# Fitting an antibody to an acidic site on a ubiquitin-like protein

This site on a ubiquitin-like domain-containing protein from Microbotryomycetes mixes aspartates and glutamates with nonpolar side chains. A binder must cover the nonpolar surface without leaving the neighbouring carboxylates cut off from both water and polar partners. Here the binder is an antibody Fv.

Target sequence: MSEERQEVPEVKPQAEHVSLKIAGQGFPDLMIKVKKTTKLQKMMAAYCERAGKSLSEVRFMFDGVKLRGDQNVASLDIDDDEEEVMIEVASEAVGGSSL

Starting binder: VH: QVQLVQSGAEVKKPGASVKVSCKASGYTFTRHRINWMRQAPGQGLEWMGWIFPLDGATTYADKFQGRVTFTLDTSISTAYMELSRLRSDDTAVYYCARSLQGMTPGVFKYWGQGTLVTVSS VL: DVVMTQSPLSLPVTLGQPASISCRSSQSLVYSSPYTFLHWYLQKPGQSPQLLIYLVSKRRHGVPDRFSGSGSGTDFTLKISRVEAEDVGVYYCMQSLQGPYTFGQGTKLEIK

Predicted starting complex, target first:
């Protein structure tokens, strides 16, 4: 009764969705809106389907760090007041090639 | 929520060293670069470099190379800037700033309150 | 090093009037389209600098829409459509395309 009304995190401006702009040289730009609980695998698959790319032939980076499909969007630690962030897409290196 | 709190003002003699701390809170410390700037009295801003807590990588502006060292204590979410062989023209307010994450590491979104370092005989 | 040149360095403005600050870089600041690494900061009297605008024209959340940024390549402009008393301070442009990151000299905006 006394403490419970103020402790329910029902409305958080940060909580529900973020727009991920996926872009890279030689790759189409796409914007994908996702929940912070979404696994990145889902975003990666959606990008590849729309872009006509194989998942095995591309990699995704955030802040210069390669992303894994088993991560949540929340693990990117995006500031609560940011509505859109960029994720870089590039060719997956086969034998160490870039771009 | 995001807050950078710096150590207090310092008075130093020429030839000494100073170590300024920058304690971060309200975010995941390892995910964002910390930049250091300084501002001499009545003058503009000068970038000194950054450190990335994720992997400890550093970049120093050439002007400070060999005199400045950035370090971390990740257990207390704190970055340090040490400037050695101080001269009177090192008198300035020193700032830490957290960059925006992603492809814009040079966007300084949150700033510490500044630390005045005075170098005089 | 990339040299950032601001004009004017001193800008007295009547309350409610527009203000415009120019910033020119010695090299193009275009990384790749659409990214141009030019940012604007305001340092109010006695305060730390604060981010106003990044990537030429993106306002930081909470910055009033009377502030706008524009430009391309090497020439950039910060505009204030109607100057308010709280806008007093020193405005800095800054490039982060290549190290060392460099600031303009600053433009001191004052109410006359």
């Amino acid at each position: 009764m006394s403490e419970e009304r103020q402790e329910v995190p029902e409305v958080k401006p940060q909580a529900e969705h973020v727009s991920l702009k996926i872009a890279g040289q030689g790759f189409p730009d796409l914007m994908i809106k996702v929940k912070k609980t979404t696994k990145l695998q889902k975003m990666m698959a959606a990008y590849c389907e729309r872009a006509g790319k194989s998942l095995s032939e591309v990699r995704f980076m955030f802040d210069g760090v390669k992303l894994r499909g088993d991560q949540n969007v929340a693990s990117l630690d995006i500031d609560d007041d940011e509505e859109e962030v960029m994720i870089e897409v590039a060719s997956e290196a086969v034998g160490g090639s870039s771009l | 929520q995001v807050q950078l709190v710096q150590s207090g003002a310092e008075v130093k003699k020429p030839g000494a060293s100073v170590k300024v701390s920058c304690k971060a809170s309200g975010y995941t410390f390892t995910r964002h670069r910390i930049n250091w700037m300084r501002q001499a009295p009545g003058q503009g801003l000068e970038w000194m470099g950054w450190i990335f807590p994720l992997d400890g990588a550093t970049t120093y502006a050439d002007k400070f190379q060999g005199r400045v060292t950035f370090t971390l204590d990740t257990s207390i979410s704190t970055a340090y800037m040490e400037l050695s062989r101080l001269r009177s023209d090192d008198t300035a307010v020193y700032y830490c700033a957290r960059s925006l994450q992603g492809m814009t590491p040079g966007v300084f979104k949150y700033w510490g309150q500044g630390t005045l370092v005075t170098v005089s005989s | 090093d990339v040299v950032m040149t601001q004009s004017p360095l001193s800008l007295p403005v009547t309350l409610g009037q527009p203000a415009s600050i120019s910033c020119r870089s010695s090299q193009s600041l275009v990384y790749s389209s659409p990214y141009t690494f030019l940012h604007w900061y305001l340092q109010k009297p006695g305060q730390s600098p604060q981010l106003l605008i990044y990537l030429v024209s993106k306002r930081r959340h909470g910055v009033p829409d009377r502030f706008s940024g524009s430009g391309s390549g090497t020439d950039f402009t910060l505009k204030i459509s109607r100057v308010e008393a709280e806008d007093v301070g020193v405005y800095y442009c800054m490039q982060s395309l290549q190290g060392p990151y460099t600031f303009g000299q600053g433009t001191k905006l004052e109410i006359k």

All structures and effects come from computational assessment of the interface, with nothing measured by experiment. Residues are numbered sequentially along each chain, and each variant is compared with the working design, the best one so far.

## 1. Light-chain position 35

What happens with Y to F at position 35, in CDR-L1?

Prediction: Essentially no change, so Y stays. Both rings rest against target M86, suggesting that the hydroxyl matters little. F also reaches target A23, and light-chain Y31 adds a hydrogen bond to target E88, without net benefit.

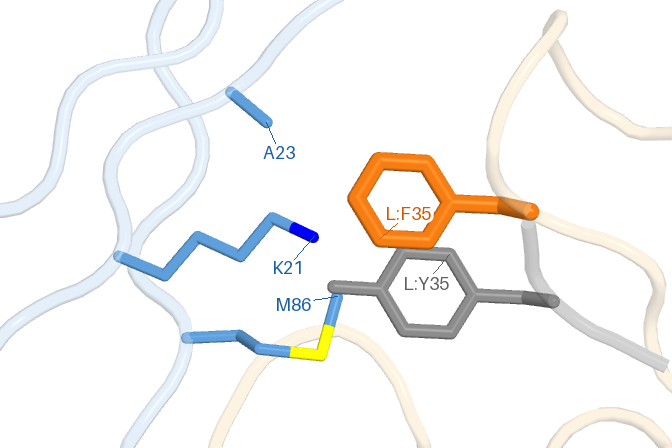
Light-chain Y to F at position 35 near target K21, A23 and M86, with the old side chain gray, the new orange and target residues blue. Throughout, dashed lines are the polar contacts of just the one model drawn; the text counts only contacts that most of the models share.

## 2. Heavy-chain positions 28, 31 and 102

How do T to Y at position 28 and R to Q at position 31, in CDR-H1, fare alongside G to K at position 102, in CDR-H3?

Prediction: A loss. In the working design, T28 hydrogen-bonds to target D77, R31 bonds to the target S75 backbone, and G102 grazes target F62 and D63. The variant cannot be placed reliably, and no single replacement can be blamed.

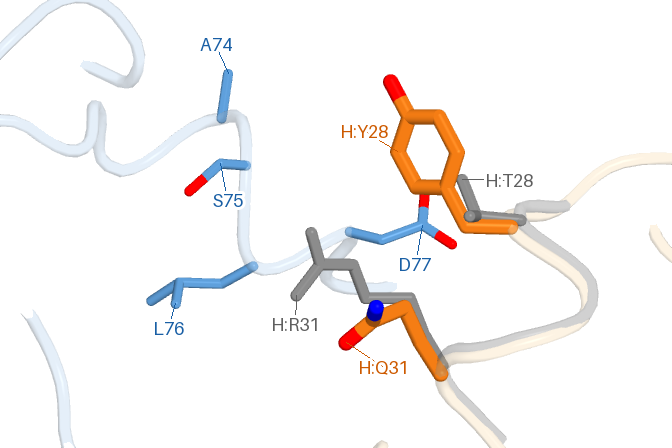
Heavy-chain T to Y at position 28 and R to Q at position 31, overlaid on the earlier pose near target S75 and D77.

## 3. Heavy-chain position 102

What about G to Y at position 102 alone?

Prediction: The result is a loss. Glycine lies close to target F62 and D63, while the tyrosine variant has no dependable pose. A large ring may simply lack room here.

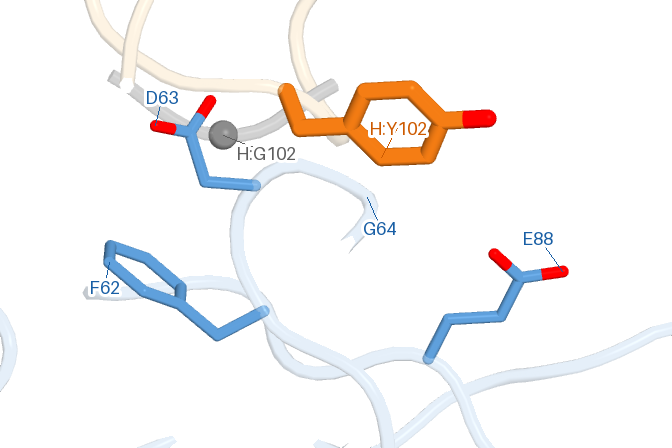
Heavy-chain G to Y at position 102 beside target F62 and D63.

## 4. Heavy-chain position 31

What does R to L at position 31 do?

Prediction: A large gain, and this becomes the working design. Leucine gives up arginine's hydrogen bond to the target S75 backbone and only brushes target D63, S75, L76 and D77. Elsewhere, heavy-chain R33 bonds to the target D63 backbone, heavy-chain F52 meets target V65, and light-chain Y35 meets target K21. The shorter side chain may let the wider interface settle.

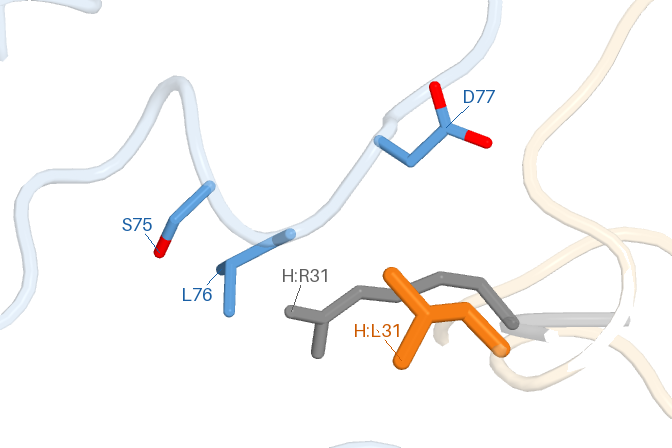
Heavy-chain R to L at position 31 near target S75, L76 and D77.

## 5. Heavy-chain position 52

How does CDR-H2 respond to F to D at position 52?

Prediction: With a large loss. Phenylalanine covers target V65, whereas the aspartate variant's placement is uncertain. A carboxylate probably suits neither that nonpolar neighbour nor the nearby target D63.

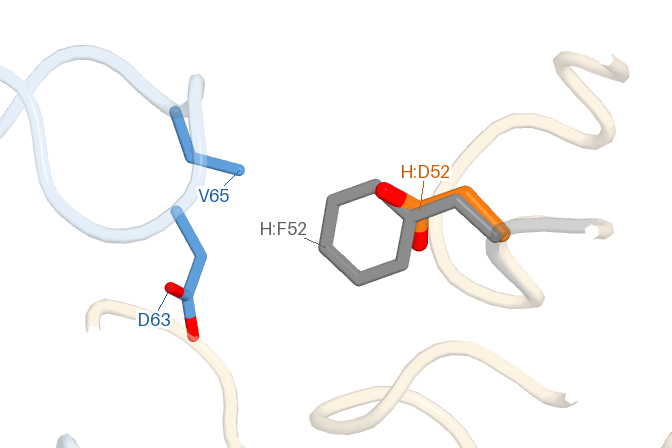
Heavy-chain F to D at position 52, overlaid on the earlier pose near target D63 and V65.

## 6. Heavy-chain position 100

What follows from L to N at position 100, in CDR-H3?

Prediction: A large loss follows. Leucine lies against target E82, and no reliable arrangement emerges with asparagine. Even glutamate has a nonpolar stem, which leucine may cover better than a polar amide can.

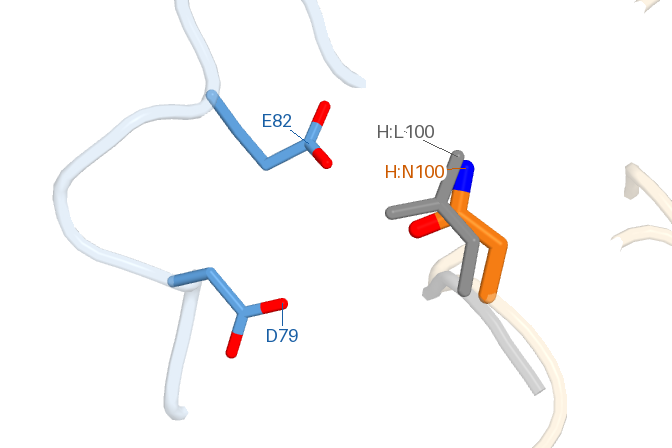
Heavy-chain L to N at position 100 beside target D79 and E82.

## 7. Heavy-chain position 52

What is the effect of F to L at position 52?

Prediction: A loss, milder than with aspartate. Leucine only skims target V65 and D63. Heavy-chain Q101 picks up target I78, but heavy-chain H32, R33 and Q101 lose hydrogen bonds to the target backbone. Together, the two replacements suggest that both the ring's size and its nonpolar character matter.

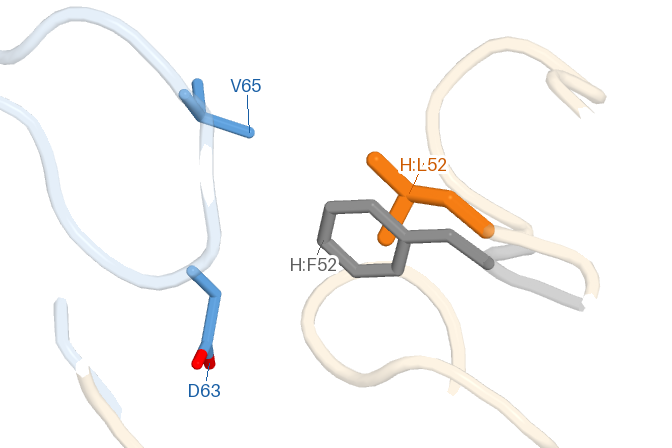
Heavy-chain F to L at position 52 near target D63 and V65.

## 8. Heavy-chain position 98

How does R to K at position 98, in CDR-H3, compare?

Prediction: It brings a large loss. Arginine forms a salt bridge with target D79, which lysine scarcely reaches. Heavy-chain H32 and Q101 also lose bonds to the target backbone, and new contacts elsewhere do not compensate. Charge alone seems insufficient without arginine's reach and broad hydrogen-bonding tip.

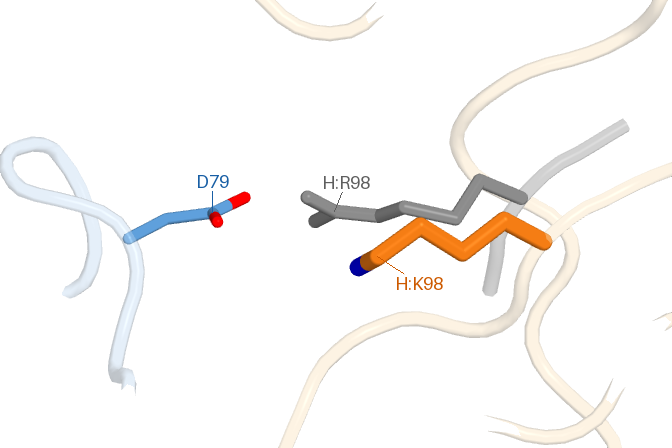
Heavy-chain R to K at position 98 beside target D79.

## 9. Light-chain position 61

Does H to S at position 61, in CDR-L2, alter the outcome?

Prediction: It is about even, and H remains. Either side chain contacts target D81, so the ring appears dispensable.

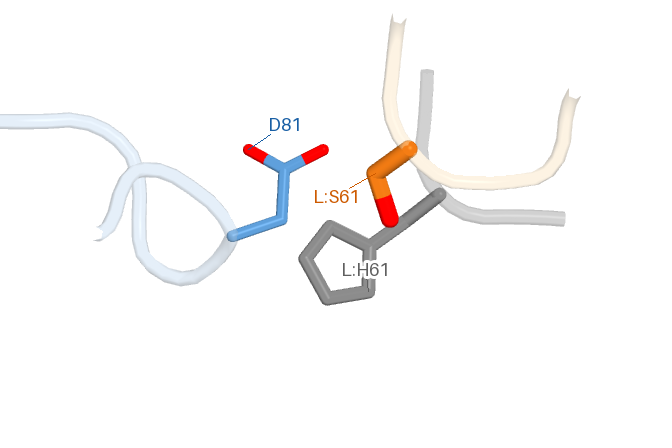
Light-chain H to S at position 61 next to target D81.

## 10. Light-chain position 32

What comes of S to N at position 32, in CDR-L1?

Prediction: No appreciable change, so S is kept. Neither residue makes lasting contact with the target, which probably explains the tie.

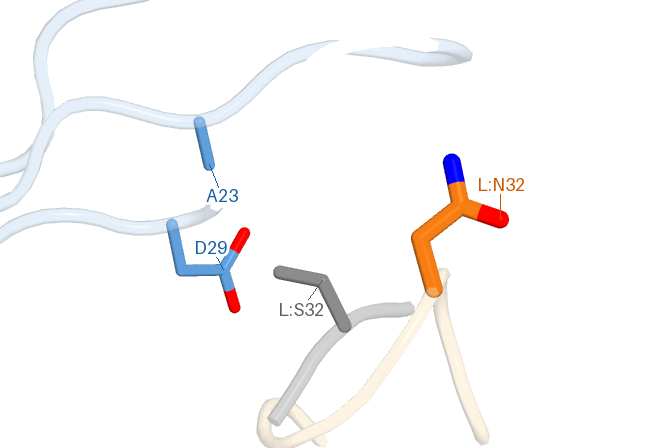
Light-chain S to N at position 32, shown with target A23 and D29.

## 11. Heavy-chain position 33

Where does R to H at position 33, in CDR-H1, lead?

Prediction: To a large gain, and H33 joins L31 in the working design. Arginine hydrogen-bonds to the backbone of target D63, while histidine bonds to its side chain. Light-chain Y35 loses contact with target K21. The compact ring may fit better beside D63, though the contacts hardly explain so large an effect.

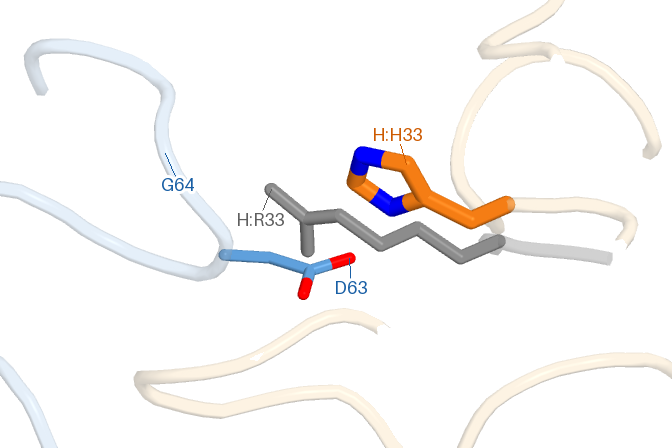
Heavy-chain R to H at position 33 near target D63 and G64.

## 12. Heavy-chain positions 101 and 105, light-chain position 35

What results from combining heavy-chain Q to K at position 101 and P to N at position 105, both in CDR-H3, with light-chain Y to I at position 35?

Prediction: A gain, and all three are carried forward. K101 keeps glutamine's contact with target F62, drops its bond to the target L76 backbone and forms a salt bridge with target D63. N105 also hydrogen-bonds to D63, where proline has no steady contact. I35 retains target M86 and exchanges target A23 for K21.

Meanwhile, heavy-chain M103 pairs backbone to backbone with target M86. Heavy-chain L31 takes over packing against target D77 from T28, which also loses its backbone bond there, and heavy-chain F52 shifts from target V65 to D63. Better pairing around D63 is a plausible cause, but no replacement is tested alone.

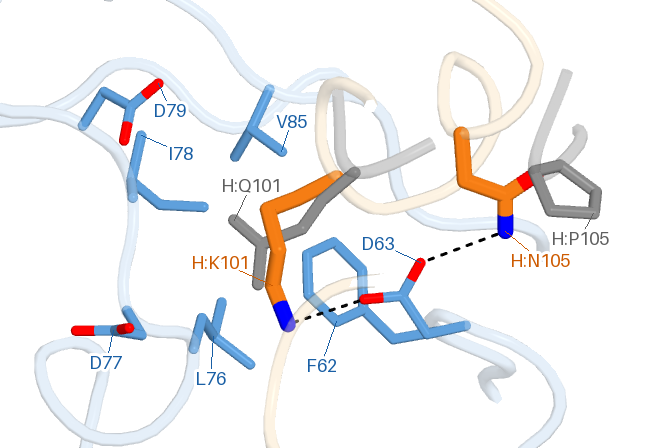
Heavy-chain Q to K at position 101 and P to N at position 105 near target F62, D63 and L76.

## 13. Heavy-chain position 98

How does R to P at position 98 fare?

Prediction: The loss is large. Proline cannot reproduce arginine's salt bridge with target D79, and the complex has no trustworthy pose. As with lysine, the missing bridge is a likely cause, and proline may also distort the loop.

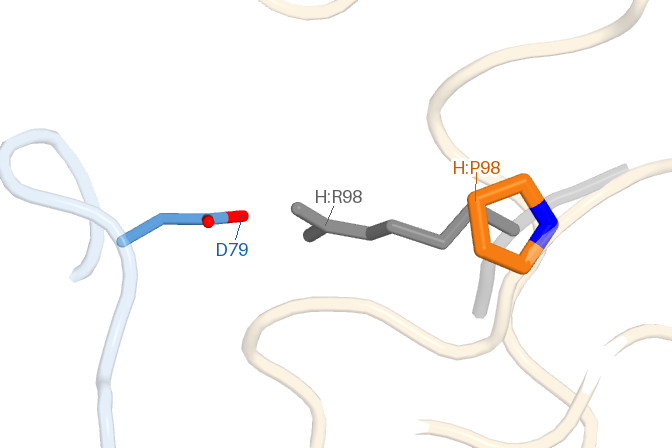
Heavy-chain R to P at position 98, overlaid on the earlier pose beside target D79.

## 14. Heavy-chain position 102

With its neighbours now changed, what does G to Y at position 102 do?

Prediction: This time it gives a large loss. The glycine backbone now hydrogen-bonds to target D63, and tyrosine again leaves the pose unresolved. Every variant with a bulky residue here loses ground, consistent with tight space or a backbone shape that needs glycine.

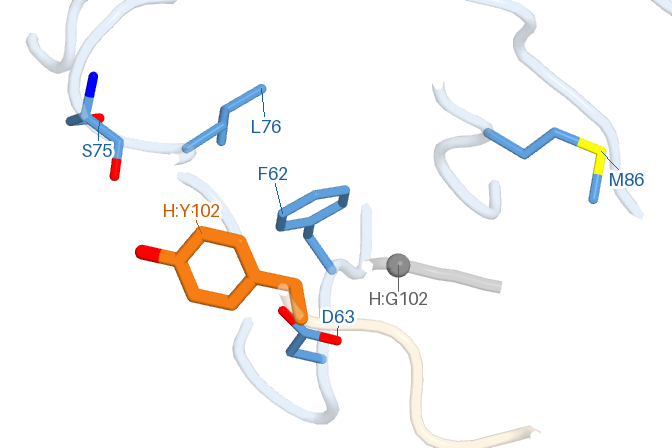
Heavy-chain G to Y at position 102, overlaid on the earlier pose near target F62, D63 and M86.

## 15. Heavy-chain position 98, light-chain positions 37 and 54

What happens when heavy-chain R to N at position 98 accompanies light-chain F to Y at position 37, in CDR-L1, and Y to F at position 54, in the framework?

Prediction: A large loss. In the working design, R98 bridges to target D79, F37 rests on target M86, and Y54 hydrogen-bonds to target E82. The variant has no credible placement. Removing arginine could suffice, given the other results at position 98, so the light-chain effects remain unknown.

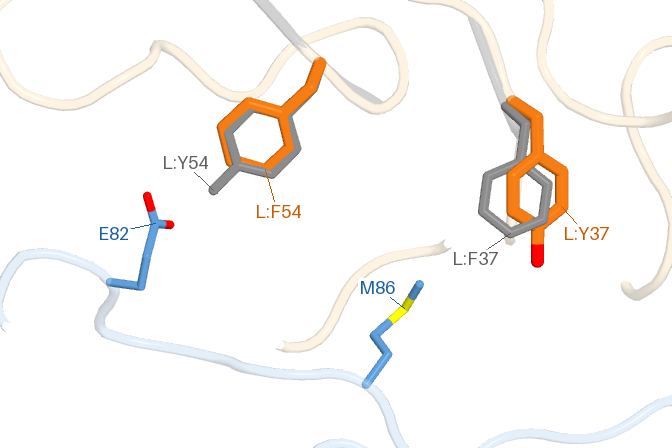
Light-chain F to Y at position 37 and Y to F at position 54, overlaid on the earlier pose near target E82 and M86.

## What this target wants

The best design is variant 12, a large predicted gain over the start. It carries heavy-chain L31, H33, K101 and N105 with light-chain I35.

Final sequence: VH: QVQLVQSGAEVKKPGASVKVSCKASGYTFTLHHINWMRQAPGQGLEWMGWIFPLDGATTYADKFQGRVTFTLDTSISTAYMELSRLRSDDTAVYYCARSLKGMTNGVFKYWGQGTLVTVSS VL: DVVMTQSPLSLPVTLGQPASISCRSSQSLVYSSPITFLHWYLQKPGQSPQLLIYLVSKRRHGVPDRFSGSGSGTDFTLKISRVEAEDVGVYYCMQSLQGPYTFGQGTKLEIK

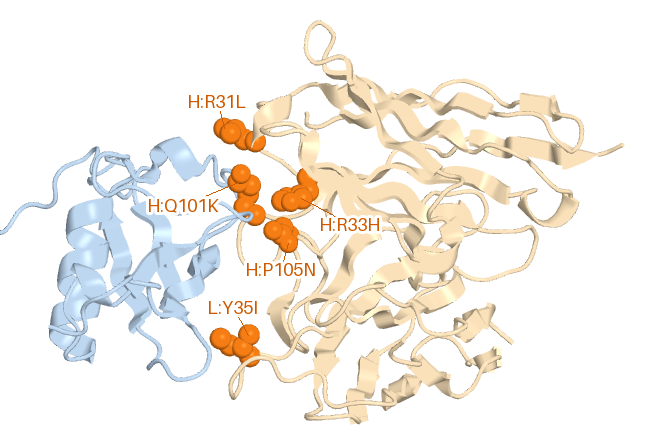
The whole final complex, with the target pale blue, the binder pale orange and side chains that differ from the start as orange spheres.

The predictions favor well-placed partners for the target's acids. Target D63 is surrounded by heavy-chain residues: compact H33, aromatic F52, positive K101, polar N105 and the backbone of G102. Heavy-chain R98 pairs with target D79, and heavy-chain K109 with target D79, D81 and E82. Light-chain Y54 and K58 add polar partners for target E82 and E84, although they and K109 are never tested individually.

Nonpolar contacts complete the modelled interface. Leucine is favored at heavy-chain positions 31 and 100, against target D77 and E82, while heavy-chain M103 and light-chain I35, F37 and L55 gather around target M86. Light-chain positions 32, 35 and 61 appear more forgiving.

In the heavy chain, the predictions argue against bulk at 102, an amide at 100, and giving up the ring at 52 or the arginine at 98. They also favor replacing arginine at 31 and 33: even on this acidic surface, positive charge appears useful only where the side chain carrying it fits.